Editing a minibinder against a PPOX class F420-dependent oxidoreductase

The target is a PPOX class F420-dependent oxidoreductase from Dictyobacter.

Target sequence: MSIEKEQASTPVSFDYLNGEQFILLKTFRKSGQAVPTPVWFAQDQGKLYITTMKGAAKVKRIHNNGSVLLAPCNRGGAVHGPEISGLGRELPLSEQPHAKEVLARKYGLLYKIIMTIGKLRKTQQTILEIQPGQ

Starting binder: SEEEEEEELEELESLLSELRKKAASVNSEEAERLAEEFIKKVYKILKKGEDEEEDEEGYEKFLGELTAVYEKFEKEVEKAKAKQAQ

The two are predicted to dock like this:
């Protein structure tokens, strides 16, 4: 009830994340238990893109329940701003090229190096998209 | 395939060369040290994938450590650029 009221009456926007390097992304087990993970993200047109391992537990949790919580944090996951709701999904391959461009623009050389490490290690990557909650 | 692996290794070496050039451009011993520390960690991550069983958490931990060194490197480059402008 009060959570629904806050979502409905509060402007839902990721603008306050401008300038942030990490968010603490909470995804949920079937039990309802929250699992927090600090992740990179890049913002484009009101959405967030997150690169992660294909088949990671957070990806499986989002397939089961796309409702997420997120807040800005440092690398270690210490939160320093308000938590907000989002709706996450794994992007189909056809939508991933744009998201990769957005991520590469934000993280530059580091992103390219990490993606190349993944190719050499045969570690498949994927992209999560987060929209503001409602 | 061996050919695809060779192409990706060449790409990696090109990207690491870019990193070294960035470090050299700011005339900072600390930036160069951090660049070399970063490069060592890159090859360590690649070597572990060859020889060790690794789970999602272990790989993500290594990427986090790599990112931490890169962030220190970028801060040092910014600091060194500010000195050059004075």
């Amino acid at each position: 009830m009060s959570i629904e009221k806050e979502q409905a009456s509060t402007p839902v926007s990721f603008d306050y994340l401008n300038g942030e390097q990490f968010i603490l992304l909470k995804t949920f087990r079937k039990s309802g238990q929250a699992v927090p993970t600090p992740v990179w993200f890049a913002q484009d047109q009101g959405k967030l893109y997150i690169t992660t391992m294909k088949g990671a537990a957070k990806v499986k949790r989002i397939h089961n329940n796309g409702s997420v919580l997120l807040a800005p944090c440092n690398r270690g996951g210490a939160v320093h701003g308000p938590e907000i709701s989002g709706l996450g999904r794994e992007l189909p391959l056809s939508e991933q090229p744009h998201a990769k461009e957005v991520l590469a623009r934000k993280y530059g050389l580091l992103y390219k190096i990490i993606m190349t490490i993944g190719k050499l290690r045969k570690t498949q990557q994927t992209i999560l998209e987060i929209q503001p909650g409602q | 395939s061996e050919e695809e692996e060779e192409e990706e290794l060449e790409e990696l070496e090109s990207l690491l060369s870019e990193l070294r050039k960035k470090a050299a451009s700011v005339n900072s011993e600390e930036a160069e040290r951090l660049a070399e520390e970063f490069i060592k960690k890159v090859y360590k991550i690649l070597k572990k994938g060859e020889d060790e069983e690794e789970d999602e958490e272990g790989y993500e931990k290594f990427l986090g450590e790599l990112t931490a060194v890169y962030e220190k490197f970028e801060k040092e480059v910014e600091k060194a650029k500010a000195k050059q402008a004075q």

All structures and binding outcomes here are computed predictions, and none has been measured.

The first trial makes the edit Glu5Asn in the binder's first helix. Predicted binding is about the same as for the starting design, which remains the reference, meaning the best design so far. Glu5 only grazes the target's Leu120, while asparagine forms a hydrogen bond with the target's Lys122. That new bond brings no apparent advantage.

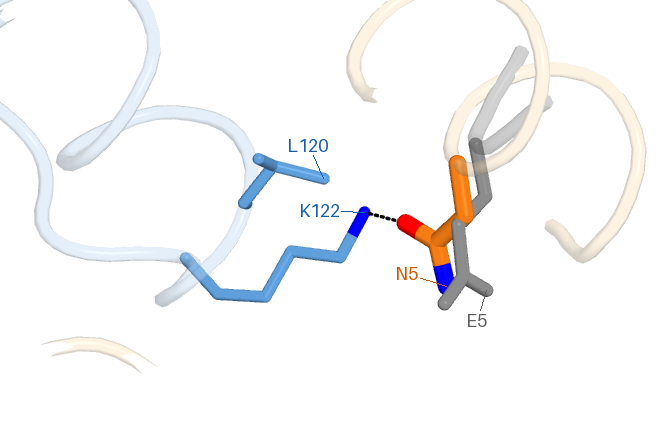
Glu5Asn near the target's Leu120 and Lys122, with the old side chain in gray, the new one in orange and target residues in blue. Throughout, dashed lines are the polar contacts of just the one model drawn; the text counts only contacts that most of the models share.

Leu9Phe, a turn along the same helix, is expected to leave affinity unchanged. Leucine and phenylalanine both rest against the target's Leu120, so the larger ring preserves a hydrophobic contact without finding a new partner.

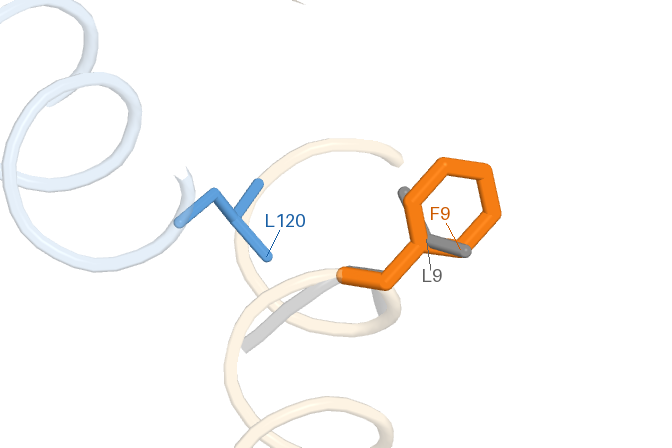
Leu9Phe beside the target's Leu120.

Glu11Asp, also in the first helix, is predicted to weaken binding. Glutamate lies against the target's Thr116, whereas aspartate, one carbon shorter, forms a salt bridge with Lys119 instead, and the binder shifts. Its Ser14 and Glu18 now engage the target's Lys112, but its Glu8, Leu9 and Leu15 lose contact with the target's Lys119, Leu120 and Leu109, respectively. The new polar contacts probably fail to make up for the lost packing.

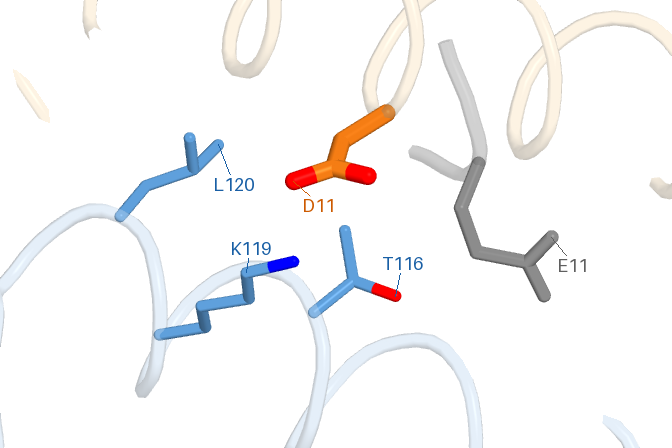
Glu11Asp with the target's Thr116, Lys119 and Leu120.

In the second helix, Leu46Tyr ranks level with the reference. Leucine touches both Ile117 and Leu120 on the target, and tyrosine keeps only Leu120. The ring may cover enough hydrophobic surface there to compensate.

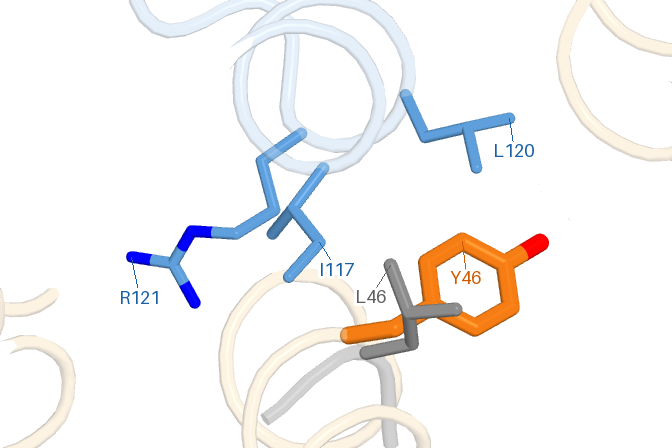
Leu46Tyr near the target's Ile117, Leu120 and Arg121.

Back in the first helix, Leu15Trp makes little difference to predicted binding. Tryptophan meets the same target residues as leucine, Leu109, Lys112 and Ile113, and the binder's Leu16 settles against Ile113 as well. There seems to be room for bulk here, but no reward for it.

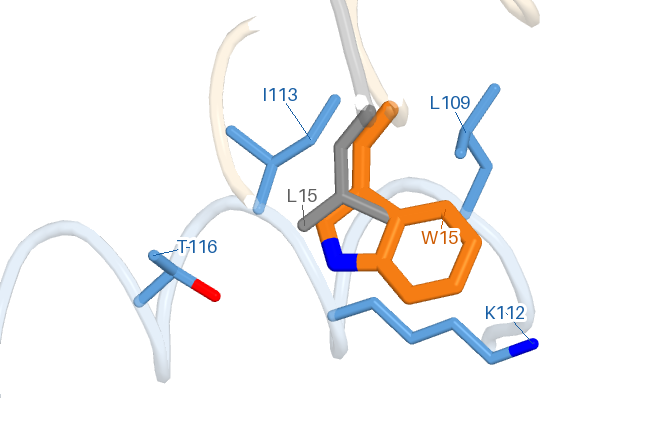
Leu15Trp with the target's Leu109, Lys112, Ile113 and Thr116.

Leu15Phe tries a smaller ring at that position, and expected affinity holds steady. Contacts with the target's Leu109, Lys112 and Ile113 persist, and the binder's Glu5 gains a salt bridge to the target's Lys122. This patch appears indifferent to the exact shape of the hydrophobic side chain.

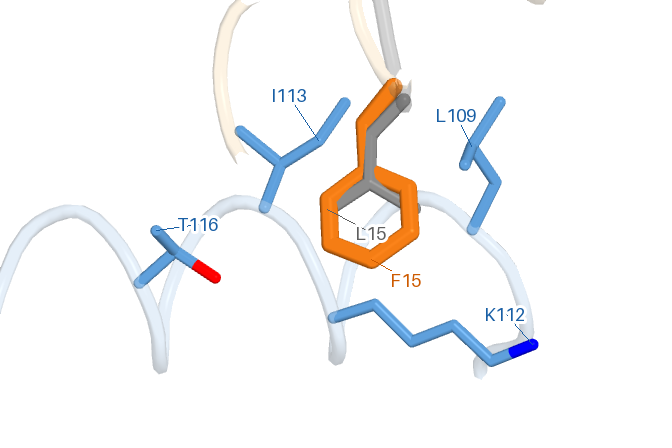
Leu15Phe with the target's Leu109, Lys112, Ile113 and Thr116.

Next door, Leu16Trp ranks about the same as the reference. Tryptophan makes fuller contact with the target's Ile113, which leucine only brushes, but the binder's Leu12 loses the target's Leu120. The gain and loss may cancel.

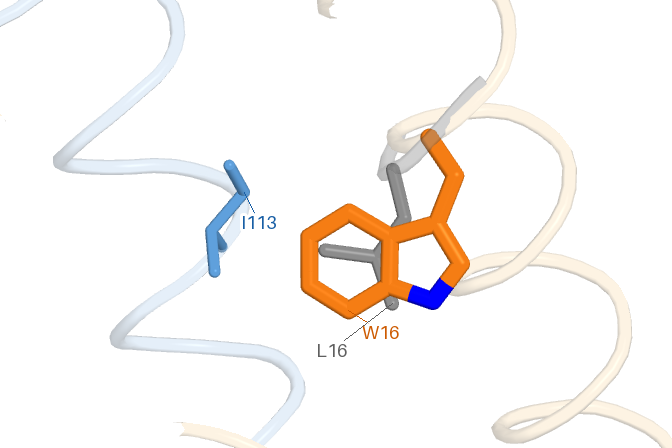
Leu16Trp beside the target's Ile113.

Glu56Gly removes a side chain from the third helix, with no clear effect on predicted binding. Glutamate sits against the target's Met53 and Ala56 and hydrogen-bonds to the backbone of Ala57, while glycine retains just a faint touch on Met53. Elsewhere, the binder's Glu5 and Glu71 pick up the target's Lys122 and Phe22, and its Leu9 loses Leu120. Well connected as it looks, Glu56 seems dispensable in this design.

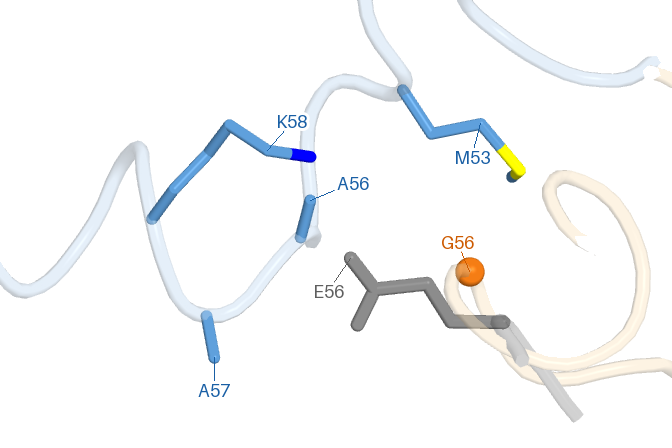
Glu56Gly near the target's Met53, Ala56, Ala57 and Lys58.

Leu15Asp puts a short, charged side chain in the first helix, and predicted binding stays much the same. Aspartate still touches the target's Leu109 and Ile113 but loses Lys112, while the binder's Glu5 again pairs with the target's Lys122. Burying a charge is usually costly, so this tolerance suggests that position 15 is partly exposed to water.

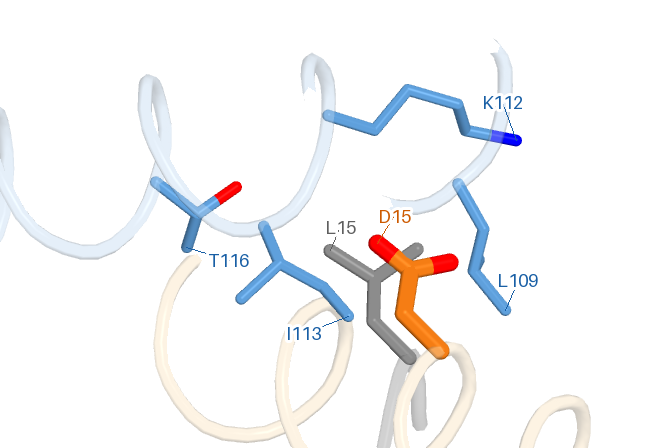
Leu15Asp with the target's Leu109, Lys112, Ile113 and Thr116.

Glu18Asn, a turn further on, is expected neither to enhance nor to reduce affinity. Glutamate leans on the target's Leu109, and the shorter asparagine has no lasting contact with the target. An acidic side chain is an indifferent partner for leucine, so there was probably little to lose.

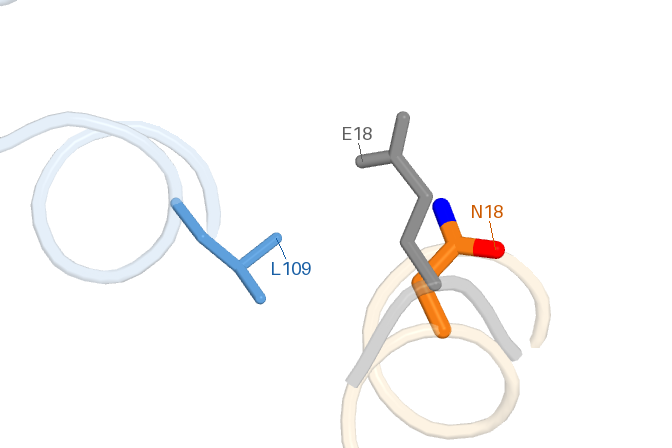
Glu18Asn near the target's Leu109.

In the third helix, Ala68Glu leaves the ranking where it is. Alanine scarcely reaches the target's Arg75, while glutamate lies along it and forms a salt bridge. The binder's Thr67 also gains contact with the target's Phe22 and a hydrogen bond to Trp40. The charges match, but such pairs often earn little when water competes for both partners.

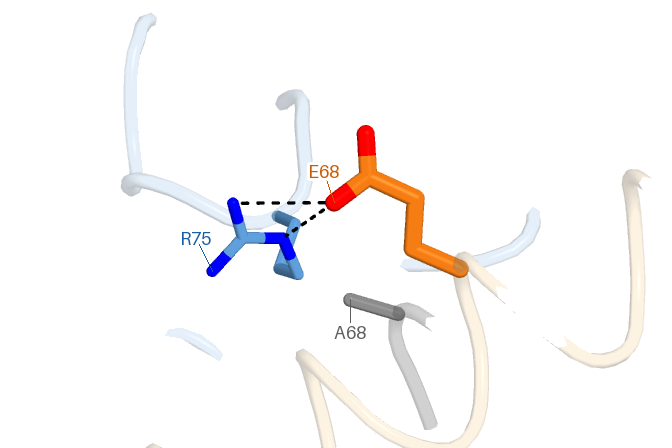
Ala68Glu beside the target's Arg75.

With Tyr59Lys, in the same helix, predicted binding is essentially unchanged. Tyrosine contacts the target's Met53, Arg121 and Thr123, and lysine keeps only Met53. Its long carbon chain may stand in for part of the ring, making an aromatic residue unnecessary in this design.

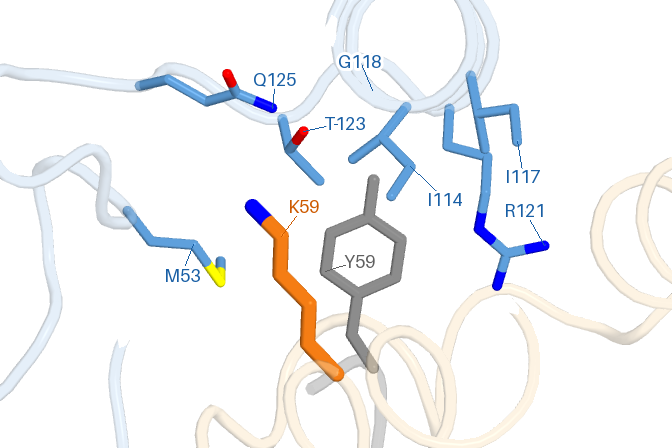
Tyr59Lys among target residues including Met53, Arg121 and Thr123.

Ile45Glu, in the second helix, ranks alongside the reference. Glutamate keeps isoleucine's packing and backbone hydrogen bond with the target's Arg121, and adds a salt bridge to it. The binder's Glu54 and Phe62 gain contacts with the target's Thr123 and Ile117, while its Leu46 and Tyr59 lose theirs with Ile117 and Arg121. The result looks like a reshuffle with no net benefit.

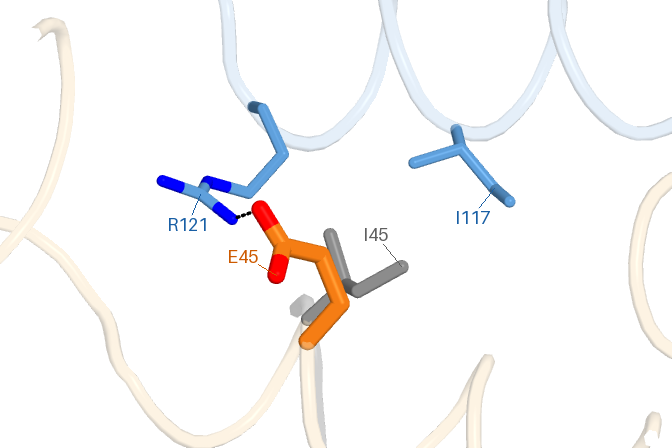
Ile45Glu with the target's Ile117 and Arg121.

Shortening an acid in the third helix, Glu71Asp has no evident effect on expected affinity. The salt bridge to the target's Arg75 disappears, leaving aspartate in glancing contact with Gln21. Together with Ala68Glu, this suggests that pairing with Arg75 counts for little.

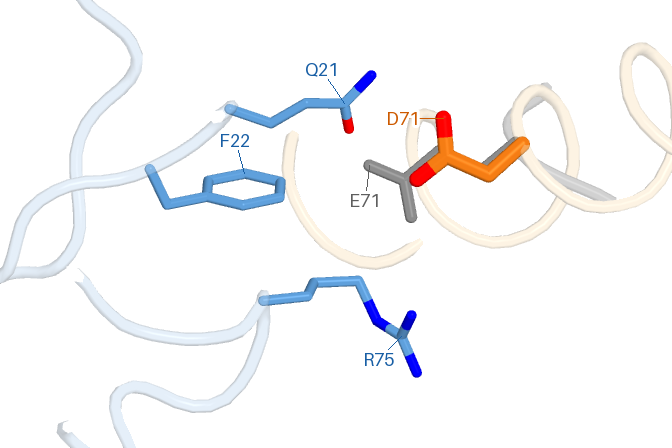
Glu71Asp near the target's Gln21, Phe22 and Arg75.

Ile45Phe returns to the second helix, and predicted binding matches the reference. The ring lies against the target's Ile117 and Arg121, but the backbone hydrogen bond to Arg121 is lost. The binder's Phe62 gains the target's Ile117 as its Leu46 loses it, its Tyr59 trades the target's Arg121 for a hydrogen bond to Gln125, and its Leu9 leaves Leu120. Position 45 apparently accepts branched, acidic and aromatic side chains alike.

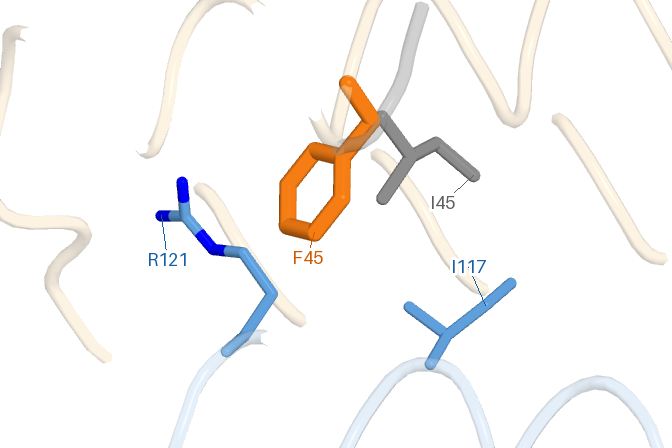
Ile45Phe with the target's Ile117 and Arg121.

Leu19Ala trims a side chain in the first helix and is predicted to strengthen binding, so it becomes the new reference. Leucine presses against the target's Leu109, which alanine hardly reaches. The binder's Leu12 gains the target's Ile117, and its Glu56 adds contact with the target's Ala57 and a hydrogen bond to the backbone of Lys58. Meanwhile, the binder's Phe38, Val42 and Ile45 lose packing with the target's Leu110, Ile117 and Arg121, respectively. Removing bulk may let the helices settle more comfortably, though these mixed changes do not establish a cause.

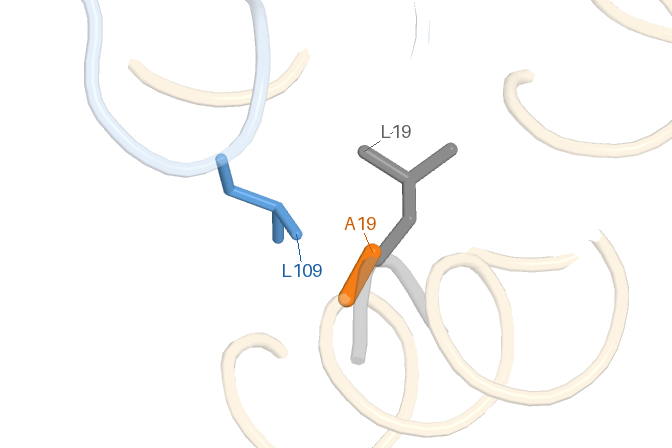
Leu19Ala beside the target's Leu109.

Added to that design, Leu63Ile in the third helix is expected to enhance affinity, and the reference now carries both edits. In this background, leucine and isoleucine each contact the target's Trp40 and Ile114, while the neighboring binder residue Phe62 moves from the target's Ile114 to Gly118. Isoleucine is similarly hydrophobic but branches closer to the backbone. A better fit in shape is plausible, although the contacts alone do not explain the gain.

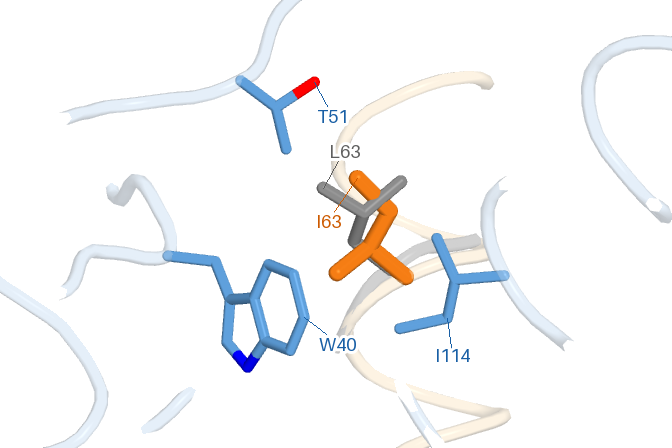
Leu63Ile with the target's Trp40, Thr51 and Ile114.

With Tyr59Glu, a turn earlier in that helix, predicted binding is much weaker, and the edit is dropped. In the current reference, tyrosine rests against the target's Thr52, Met53 and Thr123. Glutamate gives these up for a hydrogen bond to Gln125, and the binder's Phe62 loses the target's Gly118. Lysine was tolerated here and kept Met53, so the trouble may be losing that contact or introducing a negative charge. The comparison is imperfect because lysine was tried on the starting design.

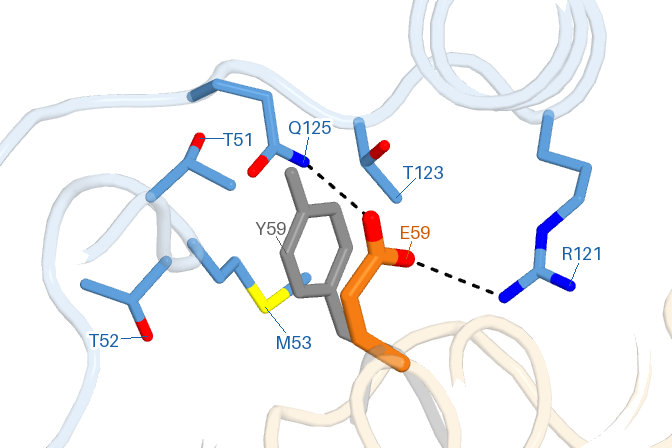
Tyr59Glu among target residues including Thr52, Met53, Thr123 and Gln125.

Leu16Phe, in the first helix, ranks no higher or lower, and the reference stands. Leucine skims the target's Ile113, and phenylalanine makes no consistent target contact. The binder's Leu12 exchanges the target's Leu120 for Thr116, and its Val42 regains Ile117. As with tryptophan, a ring here seems to rearrange nearby packing without improving it.

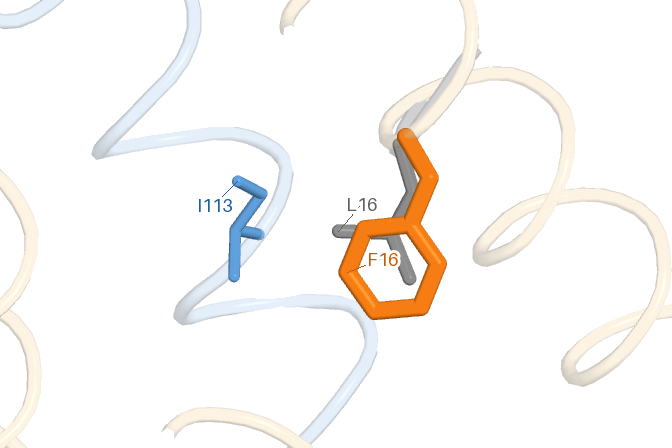
Leu16Phe near the target's Ile113.

The best design overall carries Leu19Ala and Leu63Ile. It ranks far higher than the starting design, and its interface is predicted with confidence.

Final binder: SEEEEEEELEELESLLSEARKKAASVNSEEAERLAEEFIKKVYKILKKGEDEEEDEEGYEKFIGELTAVYEKFEKEVEKAKAKQAQ

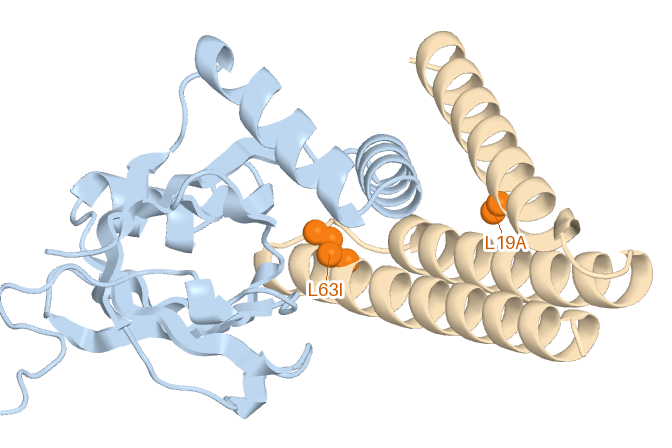
The final complex, with the target in pale blue, the binder in pale orange and the side chains that differ from the start as orange spheres.

The predictions favor a binder that covers the target's hydrophobic helical face, formed by Leu109, Leu110, Ile113, Ile114, Ile117 and Leu120, along with nearby Trp40. In the final model, the binder's Leu9, Leu12, Leu15, Phe38, Leu46, Phe62, Ile63, Leu66 and Tyr70 supply that nonpolar cover, though several were never edited, so their importance is inferred from contacts. The clearest preferences are for small alanine over leucine at binder position 19 and for isoleucine over leucine at 63. Position 59 appears to need a side chain that stays against the target's Met53, as tyrosine does, and position 11 favors glutamate, which reaches the target's Thr116.

Around this surface, the binder's Glu54 pairs with the target's Arg121, its Glu56 and Glu60 pair with Lys58, and its Thr67 hydrogen-bonds to Trp40. Extra salt bridges from binder positions 45 and 68 bring no predicted gain, nor do aromatic rings at 9, 15, 16, 45 and 46. The predictions argue against aspartate at 11 and especially glutamate at 59, both of which trade existing packing for new polar contacts.